# Antibody variants against Csm2

The target was the CRISPR type III A-associated protein Csm2.

Target sequence: MVQFEQNEMETMKNSGQVLGKVADHYISDLYQLDRTRTAEEFIKQLKNICLRAISIGKKSDEMVYTKPLADLMDIINKHKENYDEIKDIVLVYATFYLGAIKYSRTRGD

Starting Fv, numbered sequentially along each chain: VH: QITLKESGPTLVKPTQTLTLTCTFSGFSPSTSPIIISWIRQPPGKALEWLASIYGALLDVNNPSLKSRLTVTKDTSKNQVVLTMTNMDPVDTATYYCARQTFPEEEYRPLDIWGQGTLVTVSS VL: DIQMTQSPSSLSTSVGDRVTITCRASQDIDNDLAWYQQKPGKAPKLLIYAADNLESGVASRFSGSGSGTDFTFTISSLQPEDVATYFCQQSLKYPLTFGQGTKLEIK

All structures and changes in binding were computed, not measured.

## Step 1: VH E to R at position 106 and Y to A at 107; VL D to T at 30

VH E106 grazed target K58, VH Y107 packed against it, and VL D30 salt-bridged target K59. With these mutations, binding was likely to be poorer, so the start remained the reference. No reliable pose emerged; removing acids beside lysines probably hurt.

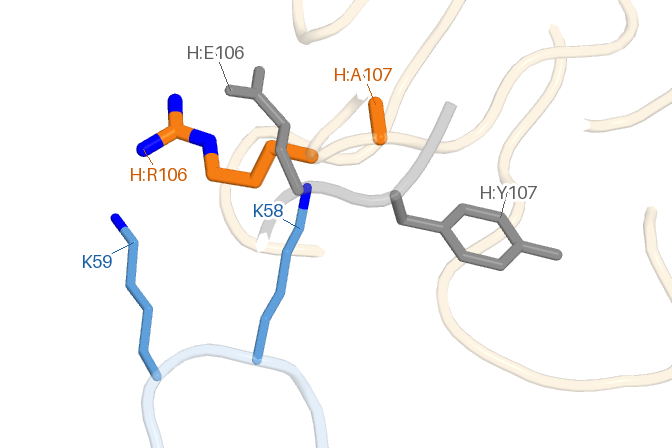
VH positions 106 (E to R) and 107 (Y to A), overlaid on the earlier pose near target K58 and K59, with old side chains gray, new orange and target blue. Only one of the repeated predictions is pictured each time, with dashes for its possible hydrogen bonds; the description keeps to bonds found in a majority of the models.

## Step 2: VH A to R at position 56, F to D at 102 and E to W at 105

VH A56 made a backbone hydrogen bond to target D74, VH F102 contacted target T66 and K67, and VH E105 skimmed target K58 and Y65. Relative to the reference, the predicted interaction weakened. The variant could not be placed confidently, leaving the cause unclear.

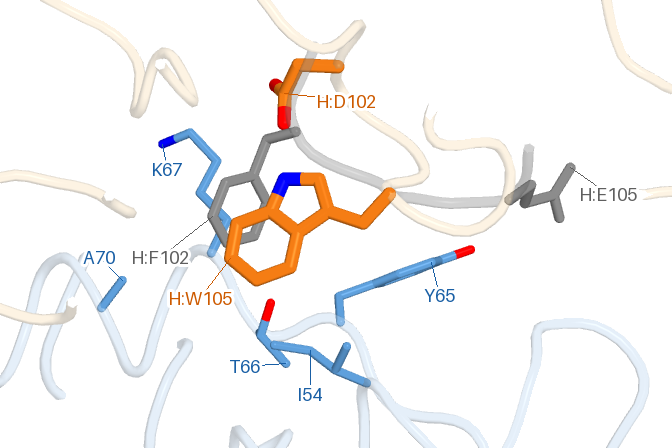
VH positions 102 (F to D) and 105 (E to W), overlaid near target Y65, T66 and K67.

## Step 3: VH P to N at position 33 and F to R at 102; VL D to E at 30

VH P33 grazed target K67, VH F102 contacted target T66 and K67, and VL D30 paired with target K59. By the model's reckoning, this variant bound more strongly, and it became the reference. In a shifted pose, VH N33 and S32 hydrogen-bonded target K67 and D71 respectively, VH V60 met target I54, and VH R108 salt-bridged target E62. These gains may have outweighed the contacts lost at VH 102 and VL 30.

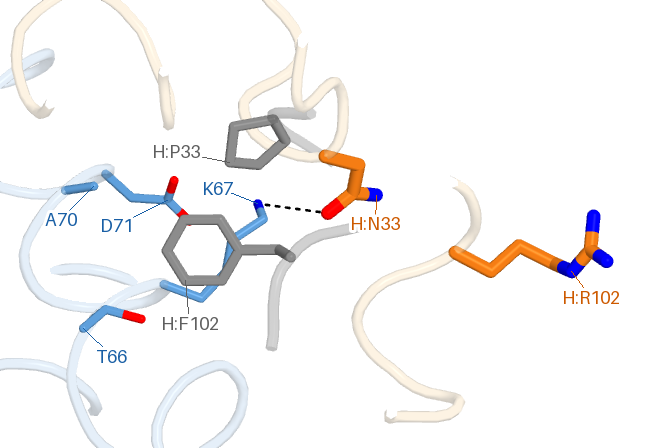
VH positions 33 (P to N) and 102 (F to R), near target K67 and D71.

## Step 4: VH G to S at position 55; VL E to D at 30 and S to D at 91

VH G55 brushed target D74, VL E30 brushed target K59, and VL S91 had no consistent partner. Binding was likely to be far better with these mutations, which were carried forward. The new residues made marginal contact at most, so the benefit may have come from another shift. VH Y54 and R102 reached target I54 and K67 respectively, and VL L92 bonded backbone to backbone with target K58, although the bonds to target D71 and E62 disappeared.

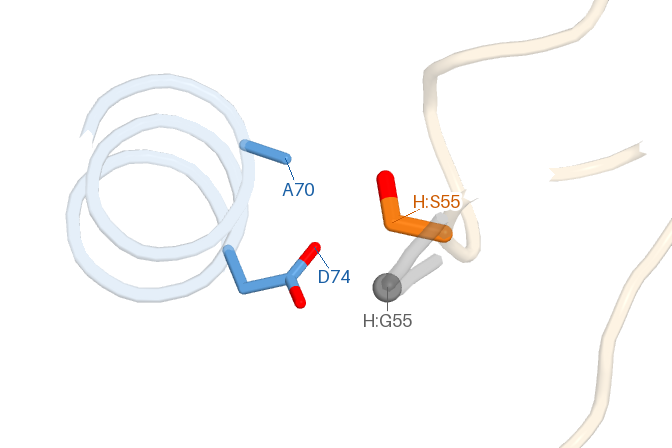
VH G to S at position 55, near target A70 and D74.

## Step 5: VH L to A at position 57 and R to W at 102

VH L57 lay against target I43, M73 and N77, and VH R102 against target K67. The modelled interaction was weaker than the reference's. VH W102 touched more of the target, but VH A57 packed only against target M73, with a backbone bond to D74. Alanine was probably too small for this largely nonpolar patch.

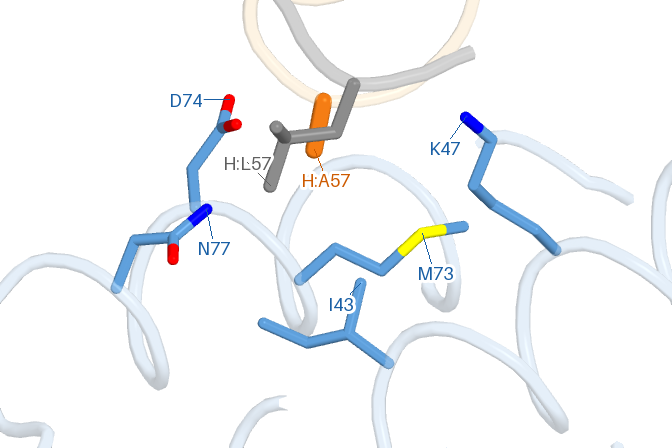
VH L to A at position 57, near target I43, M73 and N77.

## Step 6: VH E to Y at position 104; VL D to Y at 32

VH E104 rested against target K67, and VL D32 salt-bridged target K59. The model judged this variant a weaker binder than the reference. Both tyrosines touched those lysines in an altered pose, but packing apparently could not replace charge attraction.

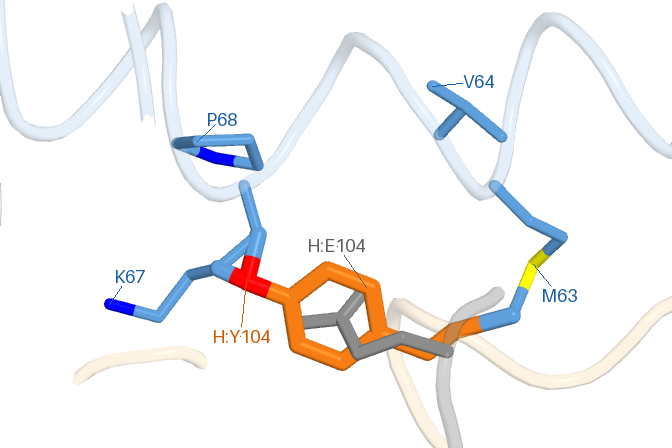
VH E to Y at position 104, near target M63 and K67.

## Step 7: VH N to E at position 33 and L to A at 58; VL Y to E at 94

VH N33 skimmed target K67, VH L58 covered target C50 and L51, and VL Y94 contacted target I54 and hydrogen-bonded K58. Once they were mutated, binding was likely to be far poorer. No dependable pose resulted; losing two large side chains from nonpolar surface plausibly contributed.

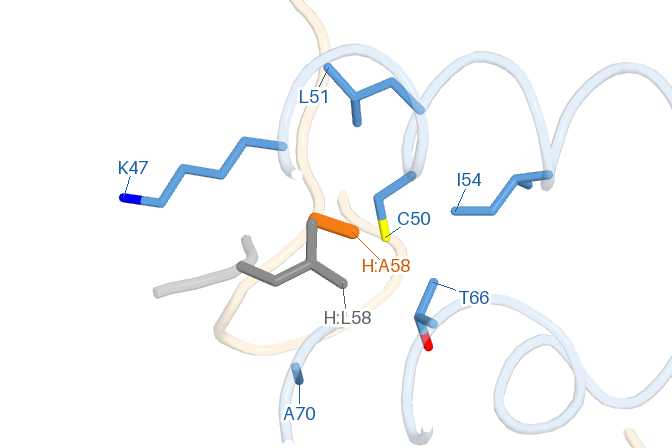
VH L to A at position 58, near target C50 and L51.

## Step 8: VH A to H at position 56; VL D to Q at 32 and Y to S at 94

VH A56 grazed target D74, VL D32 paired with target K59, and VL Y94 engaged target I54 and K58. Against the reference, the computed interaction was much weaker. Placement was uncertain, perhaps because both a salt bridge and an aromatic contact were removed.

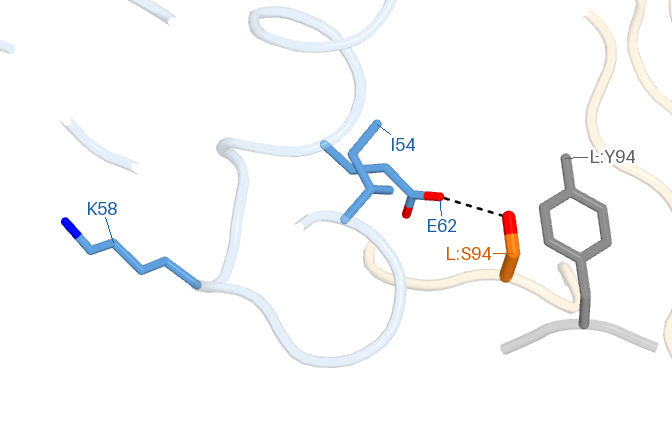
VL Y to S at position 94, near target I54 and K58.

## Step 9: VH Y to W at position 54 and S to A at 55; VL L to R at 96

VH Y54 contacted target I54, VH S55 brushed target A70 and D74, and VL L96 had no stable contact. The variant was modelled as a weaker binder than the reference. VH W54 kept its partner, but VL R96 put positive charge beside target K59. That repulsion might explain why VL N31 and L92 lost their hydrogen bonds.

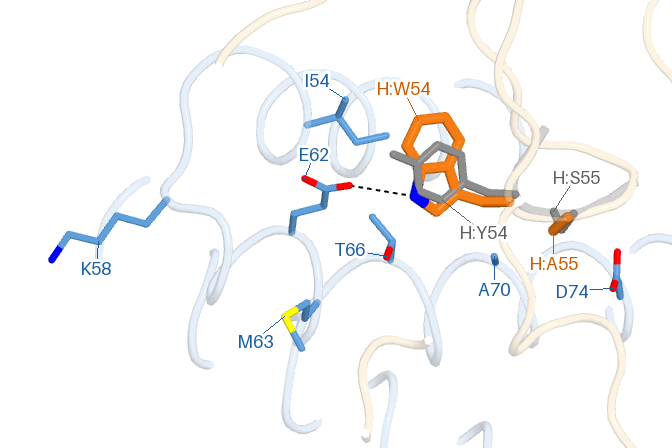
VH positions 54 (Y to W) and 55 (S to A), near target I54 and A70.

## Step 10: VH L to D at position 57; VL N to Y at 31 and K to S at 93

VH L57 covered target I43, M73 and N77, VL N31 hydrogen-bonded target K59, and VL K93 skimmed target S55 through G57. With these replacements, far poorer binding was expected. The pose was unresolved, but an acid facing nonpolar residues was a likely liability.

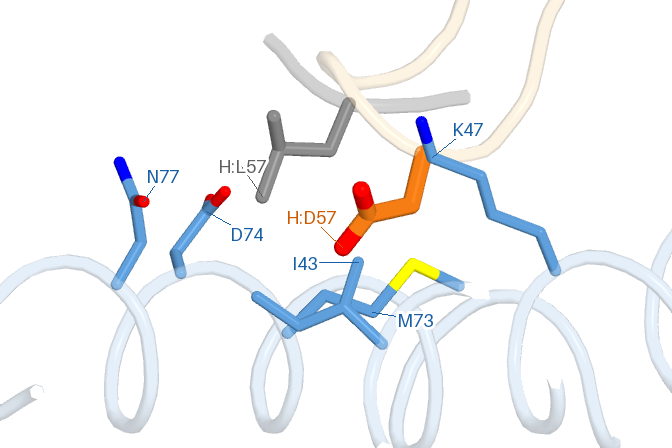
VH L to D at position 57, overlaid near target I43 and M73.

## Step 11: VH N to P at position 33 and L to F at 57

VH N33 grazed target K67, while VH L57 contacted target I43, M73 and N77 and made a backbone bond to K47. Relative to the reference, the predicted interaction strengthened, and both mutations were kept. VH P33 packed against target K67, and VH F57 extended its packing to target D74 but lost the K47 bond. The pose moved, bringing VH I35 onto target M63 and VH Y54 onto target E62. Fuller packing probably helped, though neither mutation was tested alone.

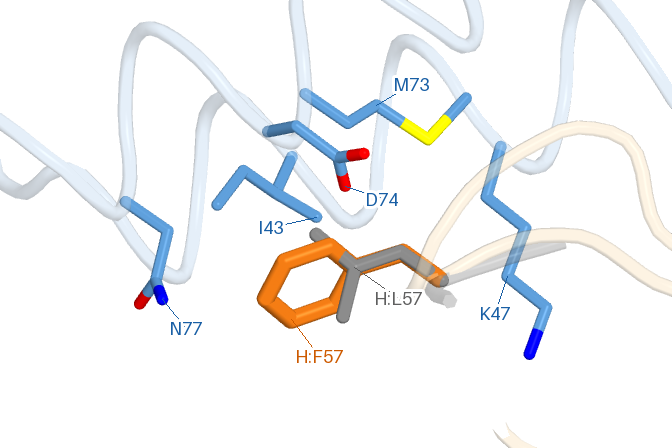
VH L to F at position 57, near target I43, M73, D74 and N77.

## Step 12: VH S to R at position 55, L to H at 58 and T to D at 101

VH S55 hydrogen-bonded the backbone of target A70, VH L58 contacted target C50, L51 and A70, and VH T101 brushed target M63. By the model's estimate, the variant bound far more weakly than the new reference. No convincing pose emerged; arginine may have crowded the helix, and histidine may have suited the nonpolar patch poorly.

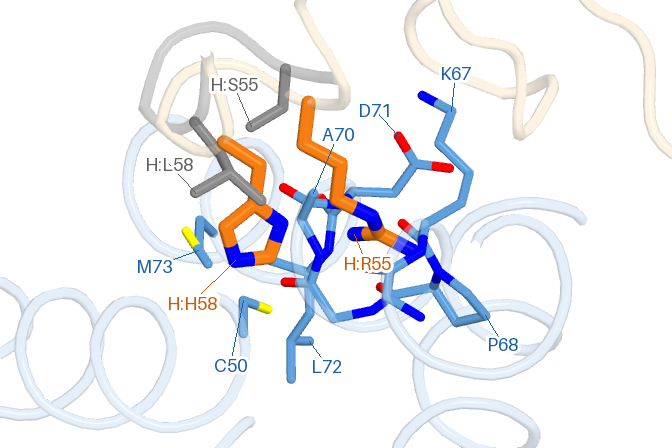
VH positions 55 (S to R) and 58 (L to H), overlaid near target C50 and A70.

## Step 13: VH F to Y at position 57; VL L to Y at 92

VH F57 lay against target I43, M73, D74 and N77, while VL L92 engaged target K58 and the K59 backbone. With both tyrosines, binding was likely to be poorer. VL Y92 preserved its contacts. VH Y57 hydrogen-bonded target N77 but left D74, and VH Y54 stopped packing against target E62. The added bond apparently did not repay the lost packing.

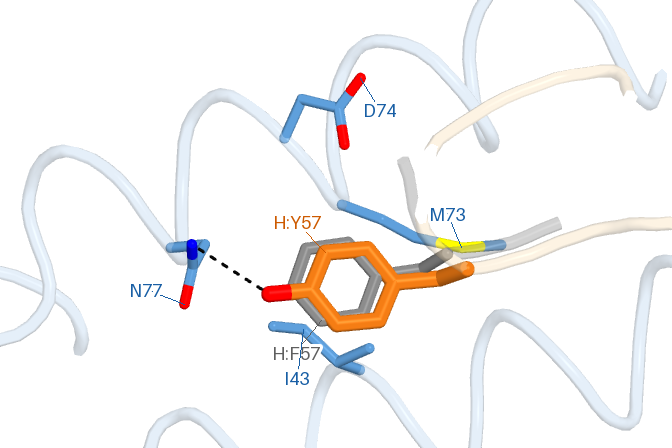
VH F to Y at position 57, near target D74 and N77.

## Step 14: VH S to H at position 55 and Y to D at 107; VL Y to I at 94

VH S55, VH Y107 and VL Y94 hydrogen-bonded target A70, K59 and E62 respectively, and all supplied packing. The mutations left the computed interaction far weaker than the reference's. The variant had no trustworthy pose, possibly because these bonds were disrupted together.

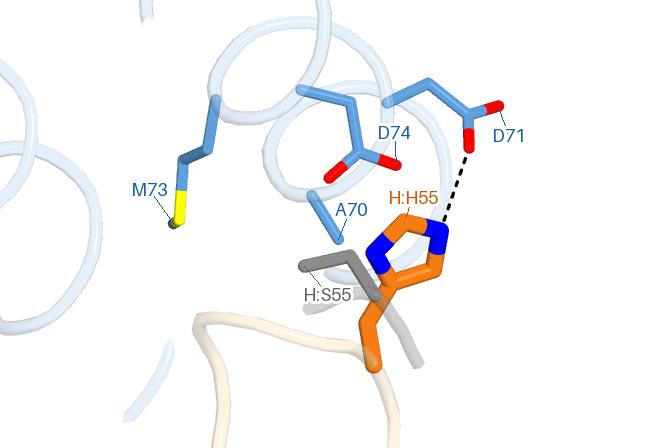
VH S to H at position 55, near target A70 and D74.

## Step 15: VH Y to I at position 107; VL L to K at 96

VH Y107 hydrogen-bonded target K59 and contacted target S60 and M63; VL L96 also touched that lysine. The model rated this variant a much weaker binder than the reference. VH I107 packed against target K59 and M63 without the bond, and VL K96 merely grazed target E62. Target K59 probably favored a nearby hydroxyl over another positive charge.

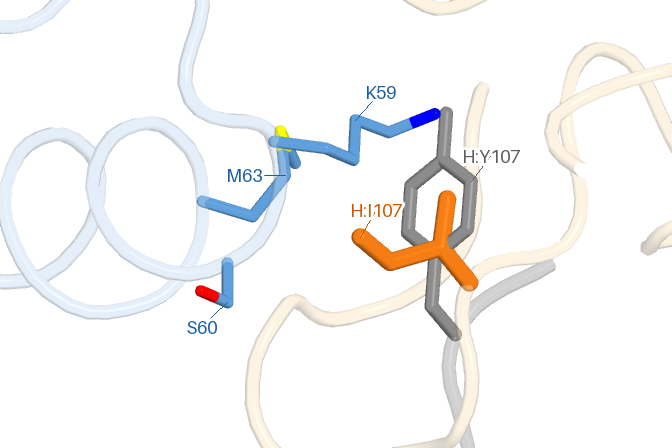
VH Y to I at position 107, near target K59, S60 and M63.

## Step 16: VH Y to K at position 54 and R to L at 102

VH Y54 engaged target I54, E62, T66 and K67, and VH R102 lay along target M63 and V64. With both replaced, binding was likely to be far poorer. No pose was well supported; losing the well-connected tyrosine was one plausible cause.

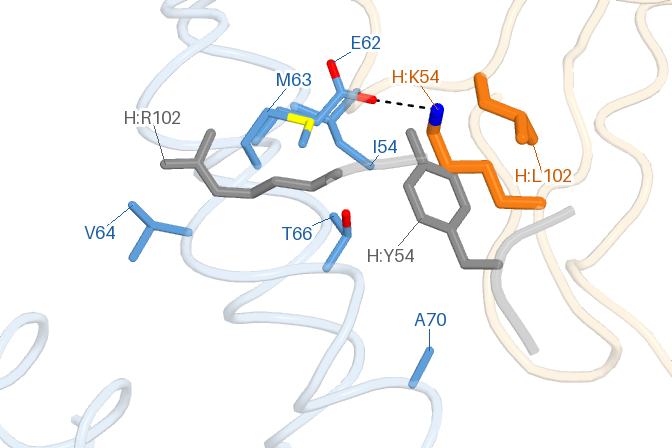
VH positions 54 (Y to K) and 102 (R to L), near target I54, E62 and M63.

## The final design and what the predictions favored

The step 11 variant ranked best, with predicted binding far better than the start's. It retained VH G to S at position 55, L to F at 57 and F to R at 102, plus VL S to D at 91.

Final sequence: VH: QITLKESGPTLVKPTQTLTLTCTFSGFSPSTSPIIISWIRQPPGKALEWLASIYSAFLDVNNPSLKSRLTVTKDTSKNQVVLTMTNMDPVDTATYYCARQTRPEEEYRPLDIWGQGTLVTVSS VL: DIQMTQSPSSLSTSVGDRVTITCRASQDIDNDLAWYQQKPGKAPKLLIYAADNLESGVASRFSGSGSGTDFTFTISSLQPEDVATYFCQQDLKYPLTFGQGTKLEIK

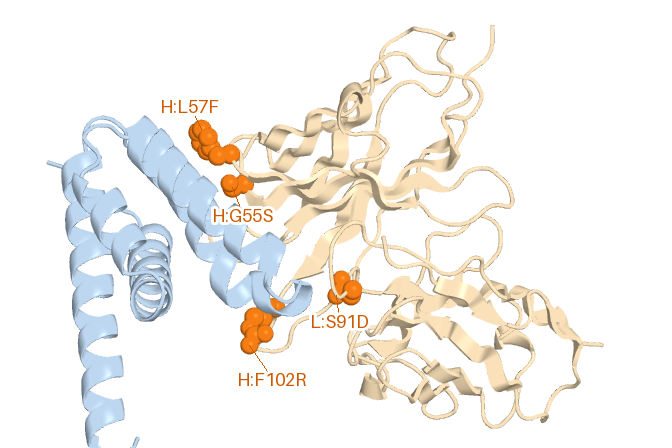
The final complex, with target pale blue, binder pale orange and side chains differing from the start as orange spheres.

On the target's helices, the predictions favored nonpolar bulk: VH F57 against target I43 and M73, and VH L58 against target C50 and L51. Small VH S55 fitted beside target A70. Tyrosines combined packing with hydrogen bonds, VH Y54 and VL Y94 to target E62, and VH Y107 to target K59.

The target's lysines favored acids, with VL D30 and D32 pairing with target K58, and VL D91 with target K59.

Variants fared worse with a small, acidic or hydroxyl-bearing residue at VH 57, bulk at VH 55, positive charge at VL 96, or loss of VH L58, VL D32 or those tyrosines. Because mutations always came in groups, each positional preference remained an inference.